A minibinder against a Rotaria F-box protein

A phenylalanine on one of the target's helices stood out at this site, ringed by hydrophobic side chains from the 70-residue starting binder. The target was an F-box domain-containing protein from Rotaria. All structures and binding effects described here were computed, not measured.

Target sequence: MVSQAENLPREIWLYTFTFLEGHDVVRSFSCLNVFFNSLLHSPHLQLHIRIRQNESNERLPEPTWLHINLQNIYSISVGRRKANCLIQFLRWHAQYLVRLQSVSIYLRKSKLYTNIQFVIFALEQIPSLKHIRIKVLEFGESEKINLRNRLPNCDGKSWFSLEENERYLEVTITFKSTTK

Starting binder: MFDFDEDTENSRVYRFGDDDDDRYMLRQFAAIPRAIGLPFELGEKDGIIYLRLPSPQDEPDFLRQFFERL

Modelled complex:
Amino acid sequence: MVSQAENLPREIWLYTFTFLEGHDVVRSFSCLNVFFNSLLHSPHLQLHIRIRQNESNERLPEPTWLHINLQNIYSISVGRRKANCLIQFLRWHAQYLVRLQSVSIYLRKSKLYTNIQFVIFALEQIPSLKHIRIKVLEFGESEKINLRNRLPNCDGKSWFSLEENERYLEVTITFKSTTK
Amino acid sequence: MFDFDEDTENSRVYRFGDDDDDRYMLRQFAAIPRAIGLPFELGEKDGIIYLRLPSPQDEPDFLRQFFERL
């Protein structure tokens, strides 16, 4: 008797995918067989995407974007050198991110307050979004003040908190589920 | 104009590094104020290119037009 990975229930595979990076899920399973293809088309698929390169090229996505349905993206994270790429990605693709729950952004201080408004503006248009987490490296008091001045007010639509440790400043924006 | 590092109550400054991704982004950012006639300035210091909006009240219109894909 031969035991195969596809003998596990669909729900176990879908749960397992939530612990993997979304490009890796799609790349690893999209060409295997009918069972895995059906998982990648499941309405319960949840992809967690890390943006690693310029994602603003709407003409010719990288091979790792091949077969990714943007409607399955549950979370996005972007590294500290690619924060501007998130802005361009949102410019062209935000209307397809109908299930996006969380965004995590790593910034250097040189890009802290010039570009965050673009990200917040785009993300506020996404009804499903619940959390934005921003980690700022190499910050000082002037960056703290500028960041506070650039973040949305807590006017009943969102909460934000600002936490500091020895290496970074973290901002979490949490949207109320009924006011998005 | 020497204070491109500072975002003040009288201006807004956006920063772009020297890699291909940031240079592409700079072109996309700069196209907006050109297209809708907003005053803006470009500068460079230590390999960083700065796009400055001298009138911070222009930023909401810039943001809107950028994401509406003018």
């Amino acid at each position: 008797m031969v035991s195969q990975a596809e003998n596990l229930p669909r729900e176990i595979w879908l749960y397992t995918f939530t612990f993997l990076e979304g490009h890796d899920v799609v790349r690893s399973f999209s060409c295997l067989n009918v069972f895995f293809n059906s998982l990648l088309h499941s309405p319960h698929l949840q992809l967690h995407i890390r943006i690693r390169q310029n994602e603003s090229n709407e003409r010719l996505p990288e091979p790792t974007w091949l077969h990714i349905n943007l409607q399955n993206i549950y979370s996005i994270s972007v590294g500290r050198r690619k924060a501007n790429c998130l802005i361009q990605f949102l410019r062209w693709h935000a209307q397809y991110l109908v299930r996006l729950q969380s965004v995590s952004i790593y910034l250097r201080k040189s890009k802290l307050y010039t570009n965050i408004q673009f990200v917040i503006f785009a993300l506020e248009q996404i009804p499903s979004l619940k959390h934005i987490r921003i980690k700022v490296l190499e910050f000082g008091e002037s960056e703290k003040i500028n960041l506070r001045n650039r973040l949305p007010n807590c006017d009943g639509k969102s909460w934000f908190s600002l936490e500091e440790n020895e290496r970074y400043l973290e901002v979490t924006i949490t949207f109320k589920s009924t006011t998005k | 104009m020497f204070d491109f590092d500072e975002d003040t109550e009288n201006s807004r400054v956006y920063r772009f590094g020297d890699d291909d991704d940031d240079r592409y982004m700079l072109r996309q950012f700069a196209a907006i104020p050109r297209a809708i006639g907003l005053p803006f300035e470009l500068g460079e210091k230590d390999g960083i290119i700065y796009l400055r909006l001298p009138s911070p009240q222009d930023e909401p219109d810039f943001l809107r037009q950028f994401f509406e894909r003018l």

That phenylalanine, target Phe118, met binder Tyr14, Phe29, Phe62, Leu63, Phe66 and Phe67. Nearby, binder aspartates paired with target Lys82, Lys111 and Arg150. Each mutant was made by editing the running best binder and was compared with it.

1. Y24A and L70P replaced a first-helix tyrosine resting on target Gln88 and a terminal leucine grazing target Arg91. Modelling suggested better binding, and both edits were kept. Ala24 made no steady contact, Pro70 packed on target Trp92, and binder Gln28 switched its hydrogen bond from Arg91 to Gln88. Proline stacks well on aromatic rings, which may have helped, though neither edit was tested alone.

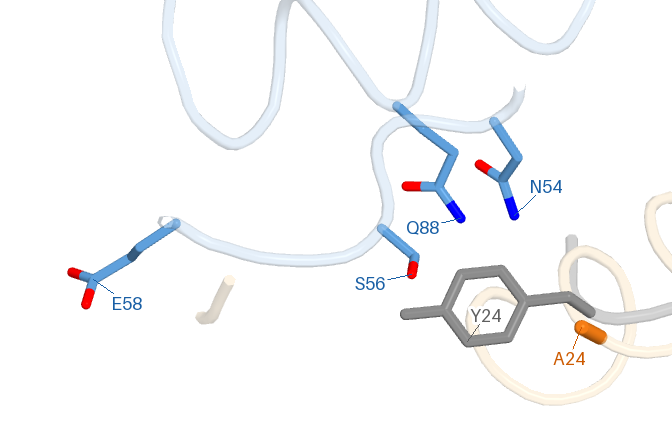
Y24A near target Asn54 and Gln88, with the old side chain gray, the new one orange and target residues blue. Throughout, dashed lines are the polar contacts of just the one model drawn; the text goes by what most predictions agree on, which may be fewer bonds.

2. R15M and F16Y changed the first strand, and F29L the first helix. Arg15 had bonded through its backbone to target Asn115, Phe16 had brushed target Asn84, Lys111 and Asn115, and Phe29 had packed on target Ile87 and Phe118. The predicted effect on affinity was strongly detrimental, with no reliable pose. Leucine may have underfilled the hydrophobic patch, but the edits could not be separated.

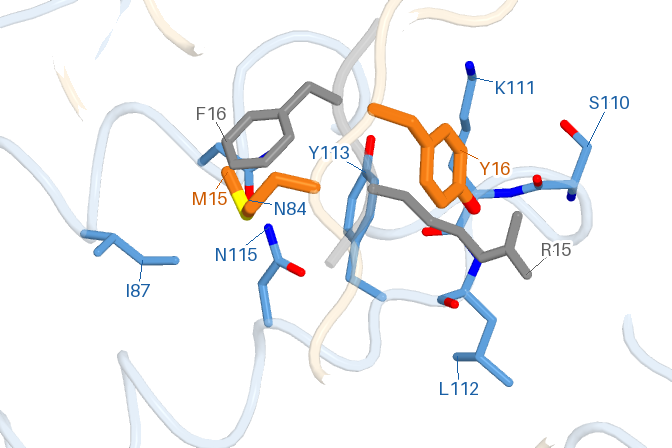
R15M and F16Y, overlaid on the earlier pose, near target Asn84, Lys111 and Asn115.

3. G17Q replaced a first-strand glycine grazing target Lys111, and L63M a second-helix leucine lying on target Phe118 and Phe121. In the modelled complex, this mutant bound more favorably and became the running best. The pose shifted, Gln17 hydrogen-bonded to target Arg81, and Met63 added target Gln117 to the two rings. Binder Asp22 also bonded to target Asn84, and Gln28 regained Arg91. Either the new polar contacts or methionine's flexible reach could have helped.

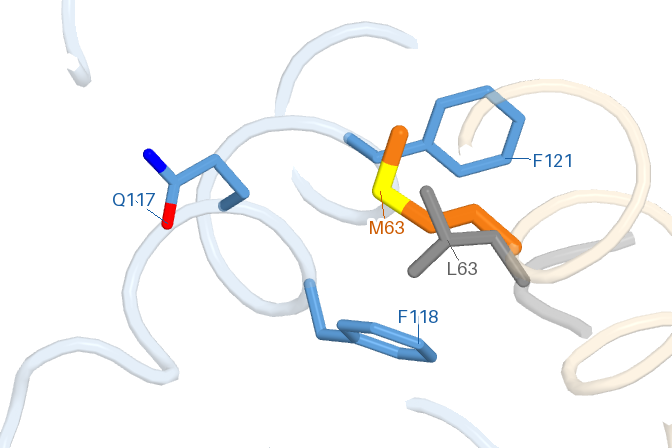
L63M beside target Gln117, Phe118 and Phe121.

4. F4V, D21N and I32F altered a loop residue without steady contacts and two first-helix residues: Asp21, then only skimming target Gln53 and Asn54, and Ile32, skimming target Arg91. Under these edits, predicted binding was far worse and the pose uncertain. Such light contacts did not explain the loss.

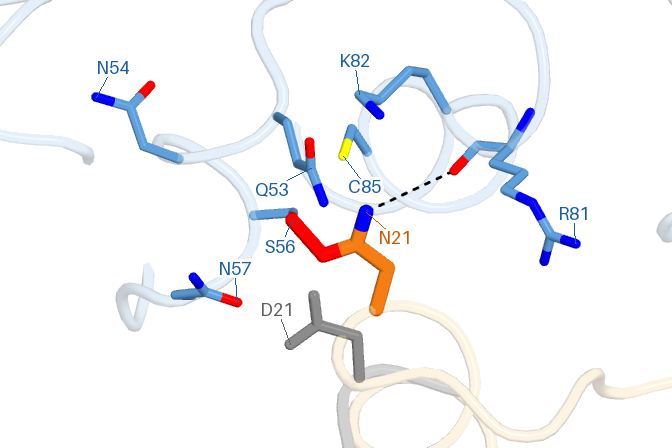
D21N near target Gln53, Asn54 and Lys82.

5. Y14R and F62W changed two aromatics on target Phe118, with Tyr14 also touching target Asn115. Modelling suggested much poorer binding and could not place the binder confidently. A charge beside the hydrophobic cluster, or a bulkier ring within it, plausibly disturbed the packing.

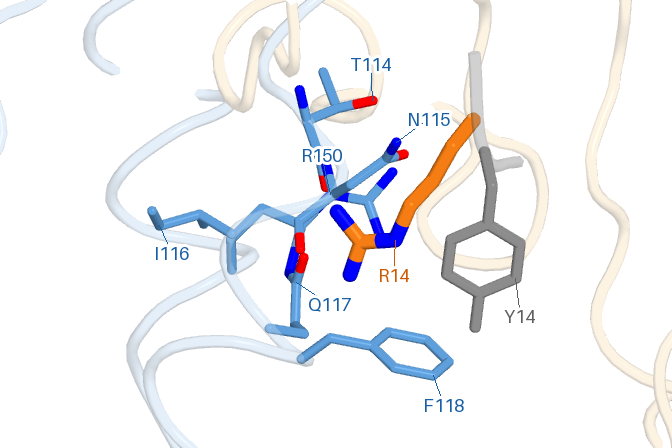
Y14R, overlaid on the earlier pose, near target Thr114, Asn115 and Phe118.

6. F16V and I32D replaced residues that lightly touched the target, Phe16 at Asn84 and Asn115, and Ile32 at Arg91. The expected effect on affinity was severely detrimental, and no dependable pose emerged. The contacts offered little explanation; these side chains may have supported the binder's own fold.

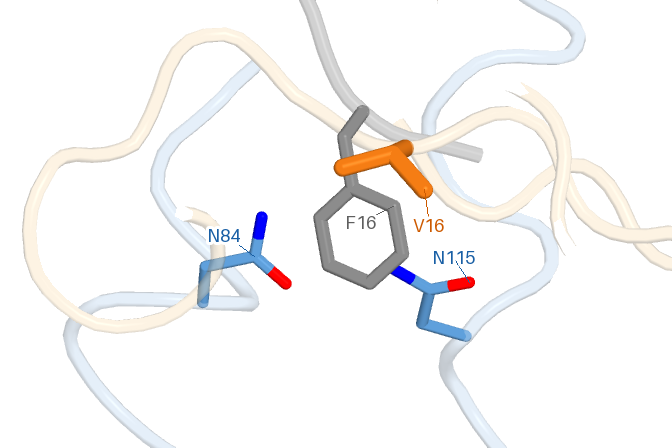
F16V, overlaid on the earlier pose, near target Asn84 and Asn115.

7. Y14V, F16Q and F62I removed the rings of Tyr14 and Phe62, both on target Phe118, and of Phe16, near target Asn84 and Asn115. The mutant was predicted to bind far less favorably than the running best, without a trustworthy pose. Smaller side chains probably could not maintain the aromatic cluster.

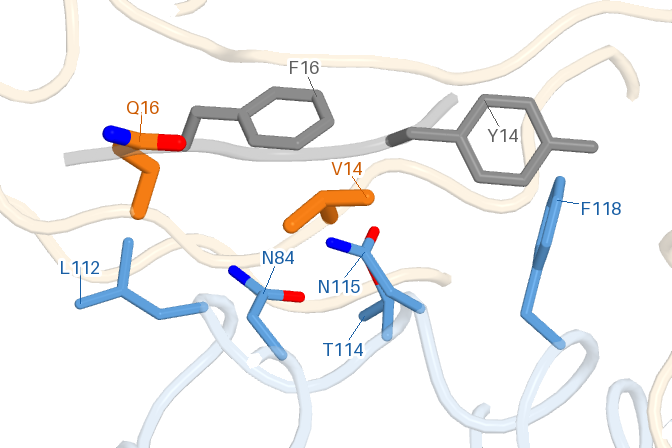
Y14V and F16Q, overlaid on the earlier pose, near target Asn84, Asn115 and Phe118.

8. A24R and M25N changed the first helix, and I48E the third strand. Only Met25 had made steady contacts, against target Asn84 and Gln88. Under these edits, computed binding was better, and all three were carried forward. The pose shifted: Asn25 hydrogen-bonded to target Asn54 and Gln88, Glu48 formed a salt bridge with target Lys111, and Arg24 merely grazed Asn54. The backbones of binder Val13 and Arg15 gained bonds to target Thr114 and Asn84, respectively. Polar side chains seemed to suit this amide-rich, lysine-bearing flank, although the credit was shared.

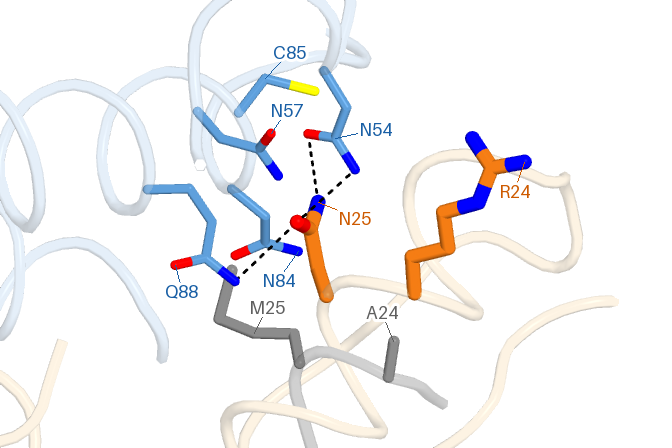
M25N and A24R near target Asn54, Asn84 and Gln88.

9. E6D, Y14F and I32E altered a loop glutamate with no steady contact, the tyrosine on target Thr114, Asn115 and Phe118, and the isoleucine grazing target Arg91. Modelling pointed to much poorer binding. In a shifted pose, Phe14 retained only Phe118, and the two recently gained backbone bonds disappeared. New salt bridges, Glu32 to target Arg91 and Asp21 to target Arg59, did not compensate. The tyrosine hydroxyl may have helped seat the strand.

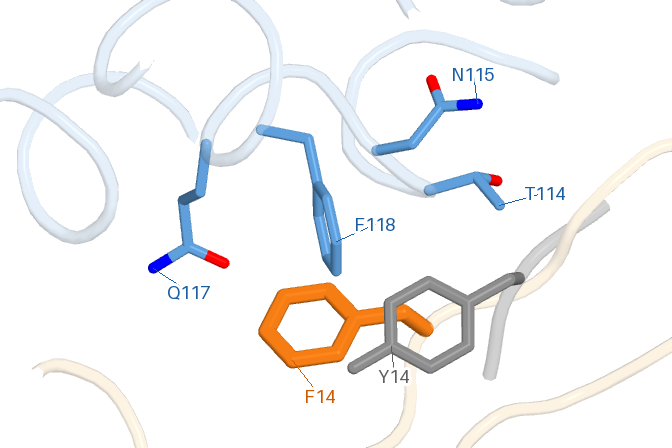
Y14F beside target Thr114, Asn115 and Phe118.

10. E6Q, R15Y and D21P changed that same glutamate, the arginine whose backbone bonded to target Asn84 and Asn115, and Asp21. By now Asp21 packed on target Gln53, Asn54 and Cys85, with a backbone bond to Asn54 and a salt bridge to target Lys82. The predicted effect on affinity was strongly detrimental. Pro21 only brushed Asn54, binder Asp22 and Asn25 lost contacts with Asn84, and Tyr15 reached target Lys111 but lost Asn115. Proline, lacking both a charge and a backbone NH, was the likeliest cause.

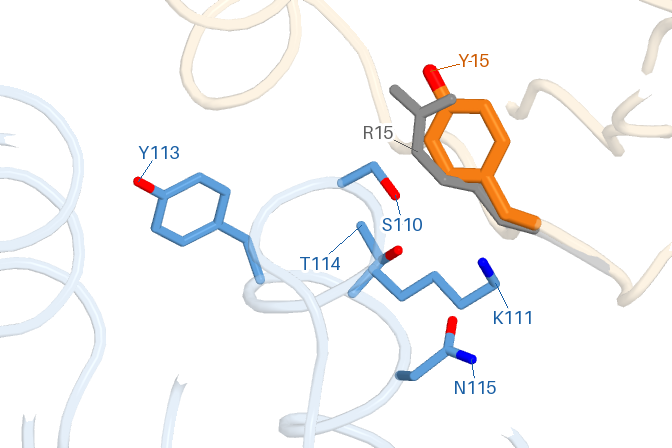
R15Y near target Lys111, Thr114 and Asn115.

11. D21N and E48M neutralized the partners of target Lys82 and Lys111, while R64M replaced a second-helix arginine skimming target Phe121. The modelled mutant bound far less favorably, and its placement was uncertain. Giving up both salt bridges was a plausible reason.

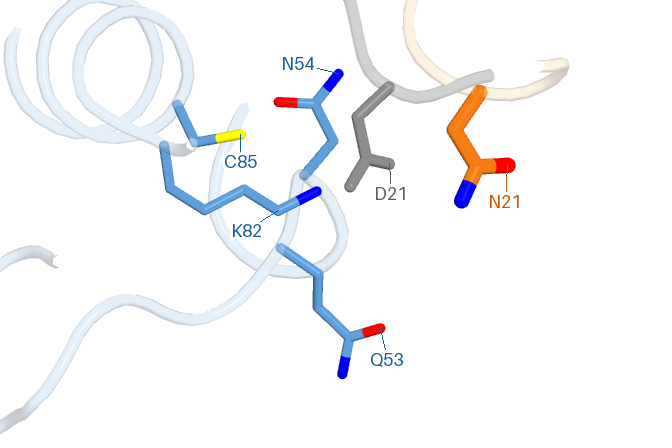
D21N, overlaid on the earlier pose, near target Gln53, Asn54, Lys82 and Cys85.

12. Q28E, I32V and F62I changed the glutamine bonded to target Gln88 and Arg91, the isoleucine near Arg91, and a ring on target Phe118. Under these edits, predicted binding was far worse. The binder adopted a different pose, in which none of the new residues held a steady contact. Glutamate cannot donate hydrogen bonds as glutamine does, and isoleucine offers no ring; either loss might have dislodged it.

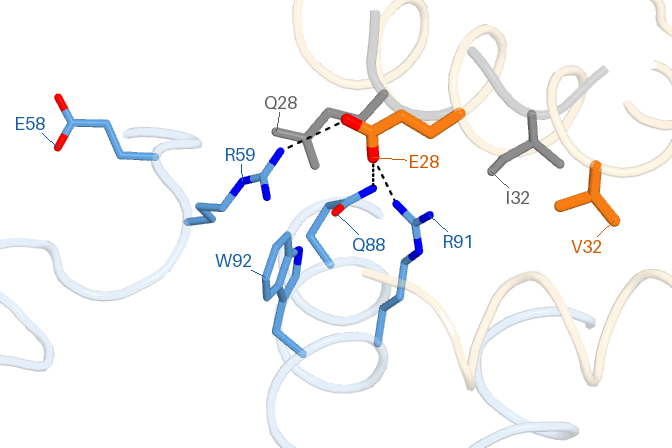
Q28E and I32V with target Gln88, Arg91 and Trp92.

13. F2H, D22N and F67Y replaced a loop residue without steady contacts, the aspartate bonded to target Asn84, and a second-helix ring nestled among target Ile87, Arg91, Phe118, Phe121 and Ala122. Modelling suggested much poorer binding and gave no convincing pose. A hydroxyl in that largely nonpolar pocket could have been costly, as could the lost charge at 22.

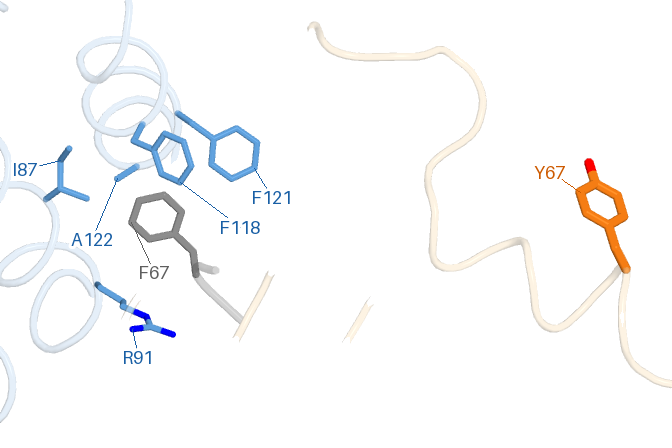
F67Y, overlaid on the earlier pose, among target Ile87, Arg91, Phe118, Phe121 and Ala122.

14. F2W, R15Y and R69Q changed the noncontacting Phe2 and two arginines that bonded through their backbones, Arg15 to target Asn84 and Asn115, and Arg69, near the C-terminus, to target Arg91. Little effect on affinity was expected, and the running best stayed. Tyr15 kept both bonds and packed on target Lys111, while Gln69 only grazed Arg91. This tolerance of R15Y strengthened the suspicion against Pro21 in mutant 10.

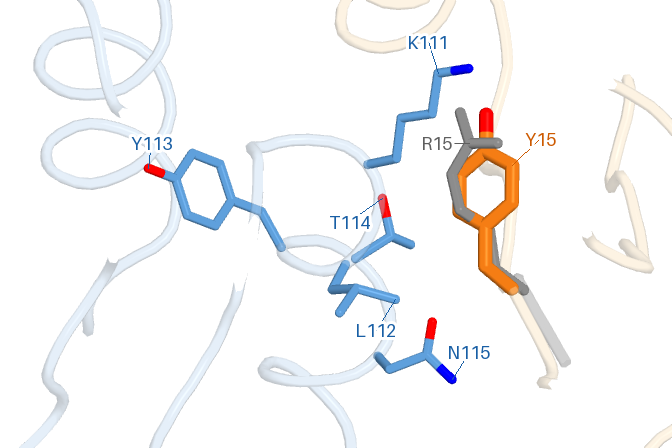
R15Y beside target Lys111, Tyr113 and Asn115.

15. D3Y, Q28F and R69M replaced a loop aspartate without steady contacts, the glutamine bridging target Gln88 and Arg91, and the arginine backbone-bonded to Arg91. The mutant was computed to bind far less favorably, with no reliable pose. Phenylalanine could not reproduce the hydrogen bonds of Gln28, which may have been the main cost.

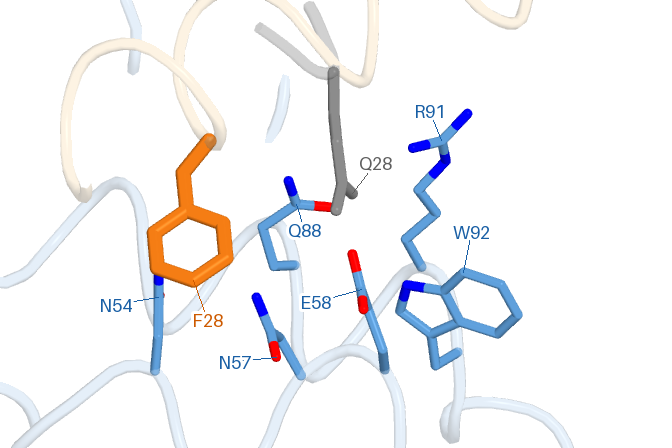
Q28F, overlaid on the earlier pose, near target Gln88, Arg91 and Trp92.

16. F4Q and R15S changed a loop phenylalanine with no steady contact and the arginine backbone-bonded to target Asn84 and Asn115. Under these edits, predicted binding was essentially unaffected, and neither was kept. Ser15 preserved both bonds and added one to the backbone of target Ser110. Position 15 apparently worked mainly through its main chain.

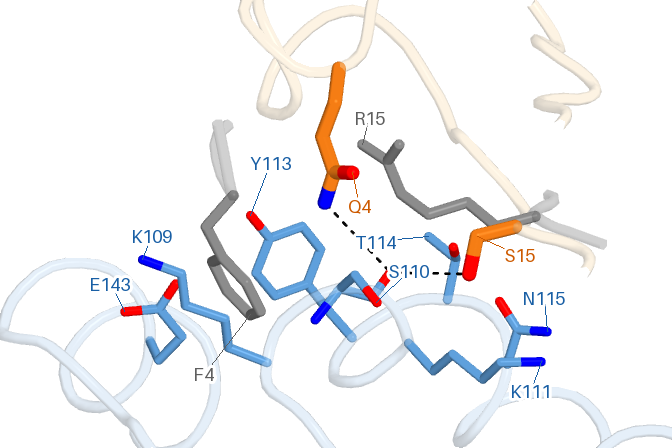
R15S and F4Q with target Ser110, Lys111, Asn115 and Glu143.

The overall best was mutant 8, carrying G17Q, Y24R, M25N, I48E, L63M and L70P relative to the start. It was predicted to bind far better than the starting binder, with a confidently modelled interface.

Final binder: MFDFDEDTENSRVYRFQDDDDDRRNLRQFAAIPRAIGLPFELGEKDGEIYLRLPSPQDEPDFMRQFFERP

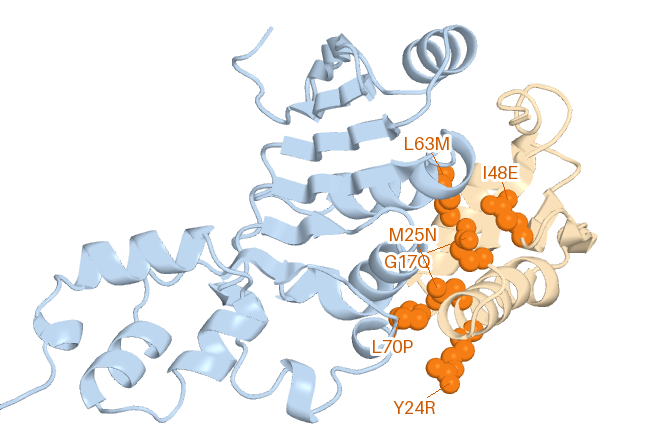
The final complex, with the target pale blue, the binder pale orange and side chains differing from the start as orange spheres.

The predictions favored a hydrophobic core against target Ile87, Phe118 and Phe121, built from binder Phe29, Phe62, Met63, Phe66 and Phe67, with Tyr14 at its edge and Pro70 on target Trp92. On the polar flank, they favored binder Asp21 and Glu48 opposite target Lys82 and Lys111, and hydrogen-bonding side chains at 22, 25 and 28 facing target Asn54, Asn84, Gln88 and Arg91. Binder positions 13 and 15 supplied backbone bonds, with arginine, tyrosine or serine acceptable at 15.

The changes to avoid, by these predictions, were resizing or adding polarity to the core rings, neutralizing the interface acids, and replacing Tyr14 or Gln28. Every mutant altering Phe16 or Ile32 also fared badly, despite their modest contacts. Because edits always came in groups, each single-position preference remained an inference.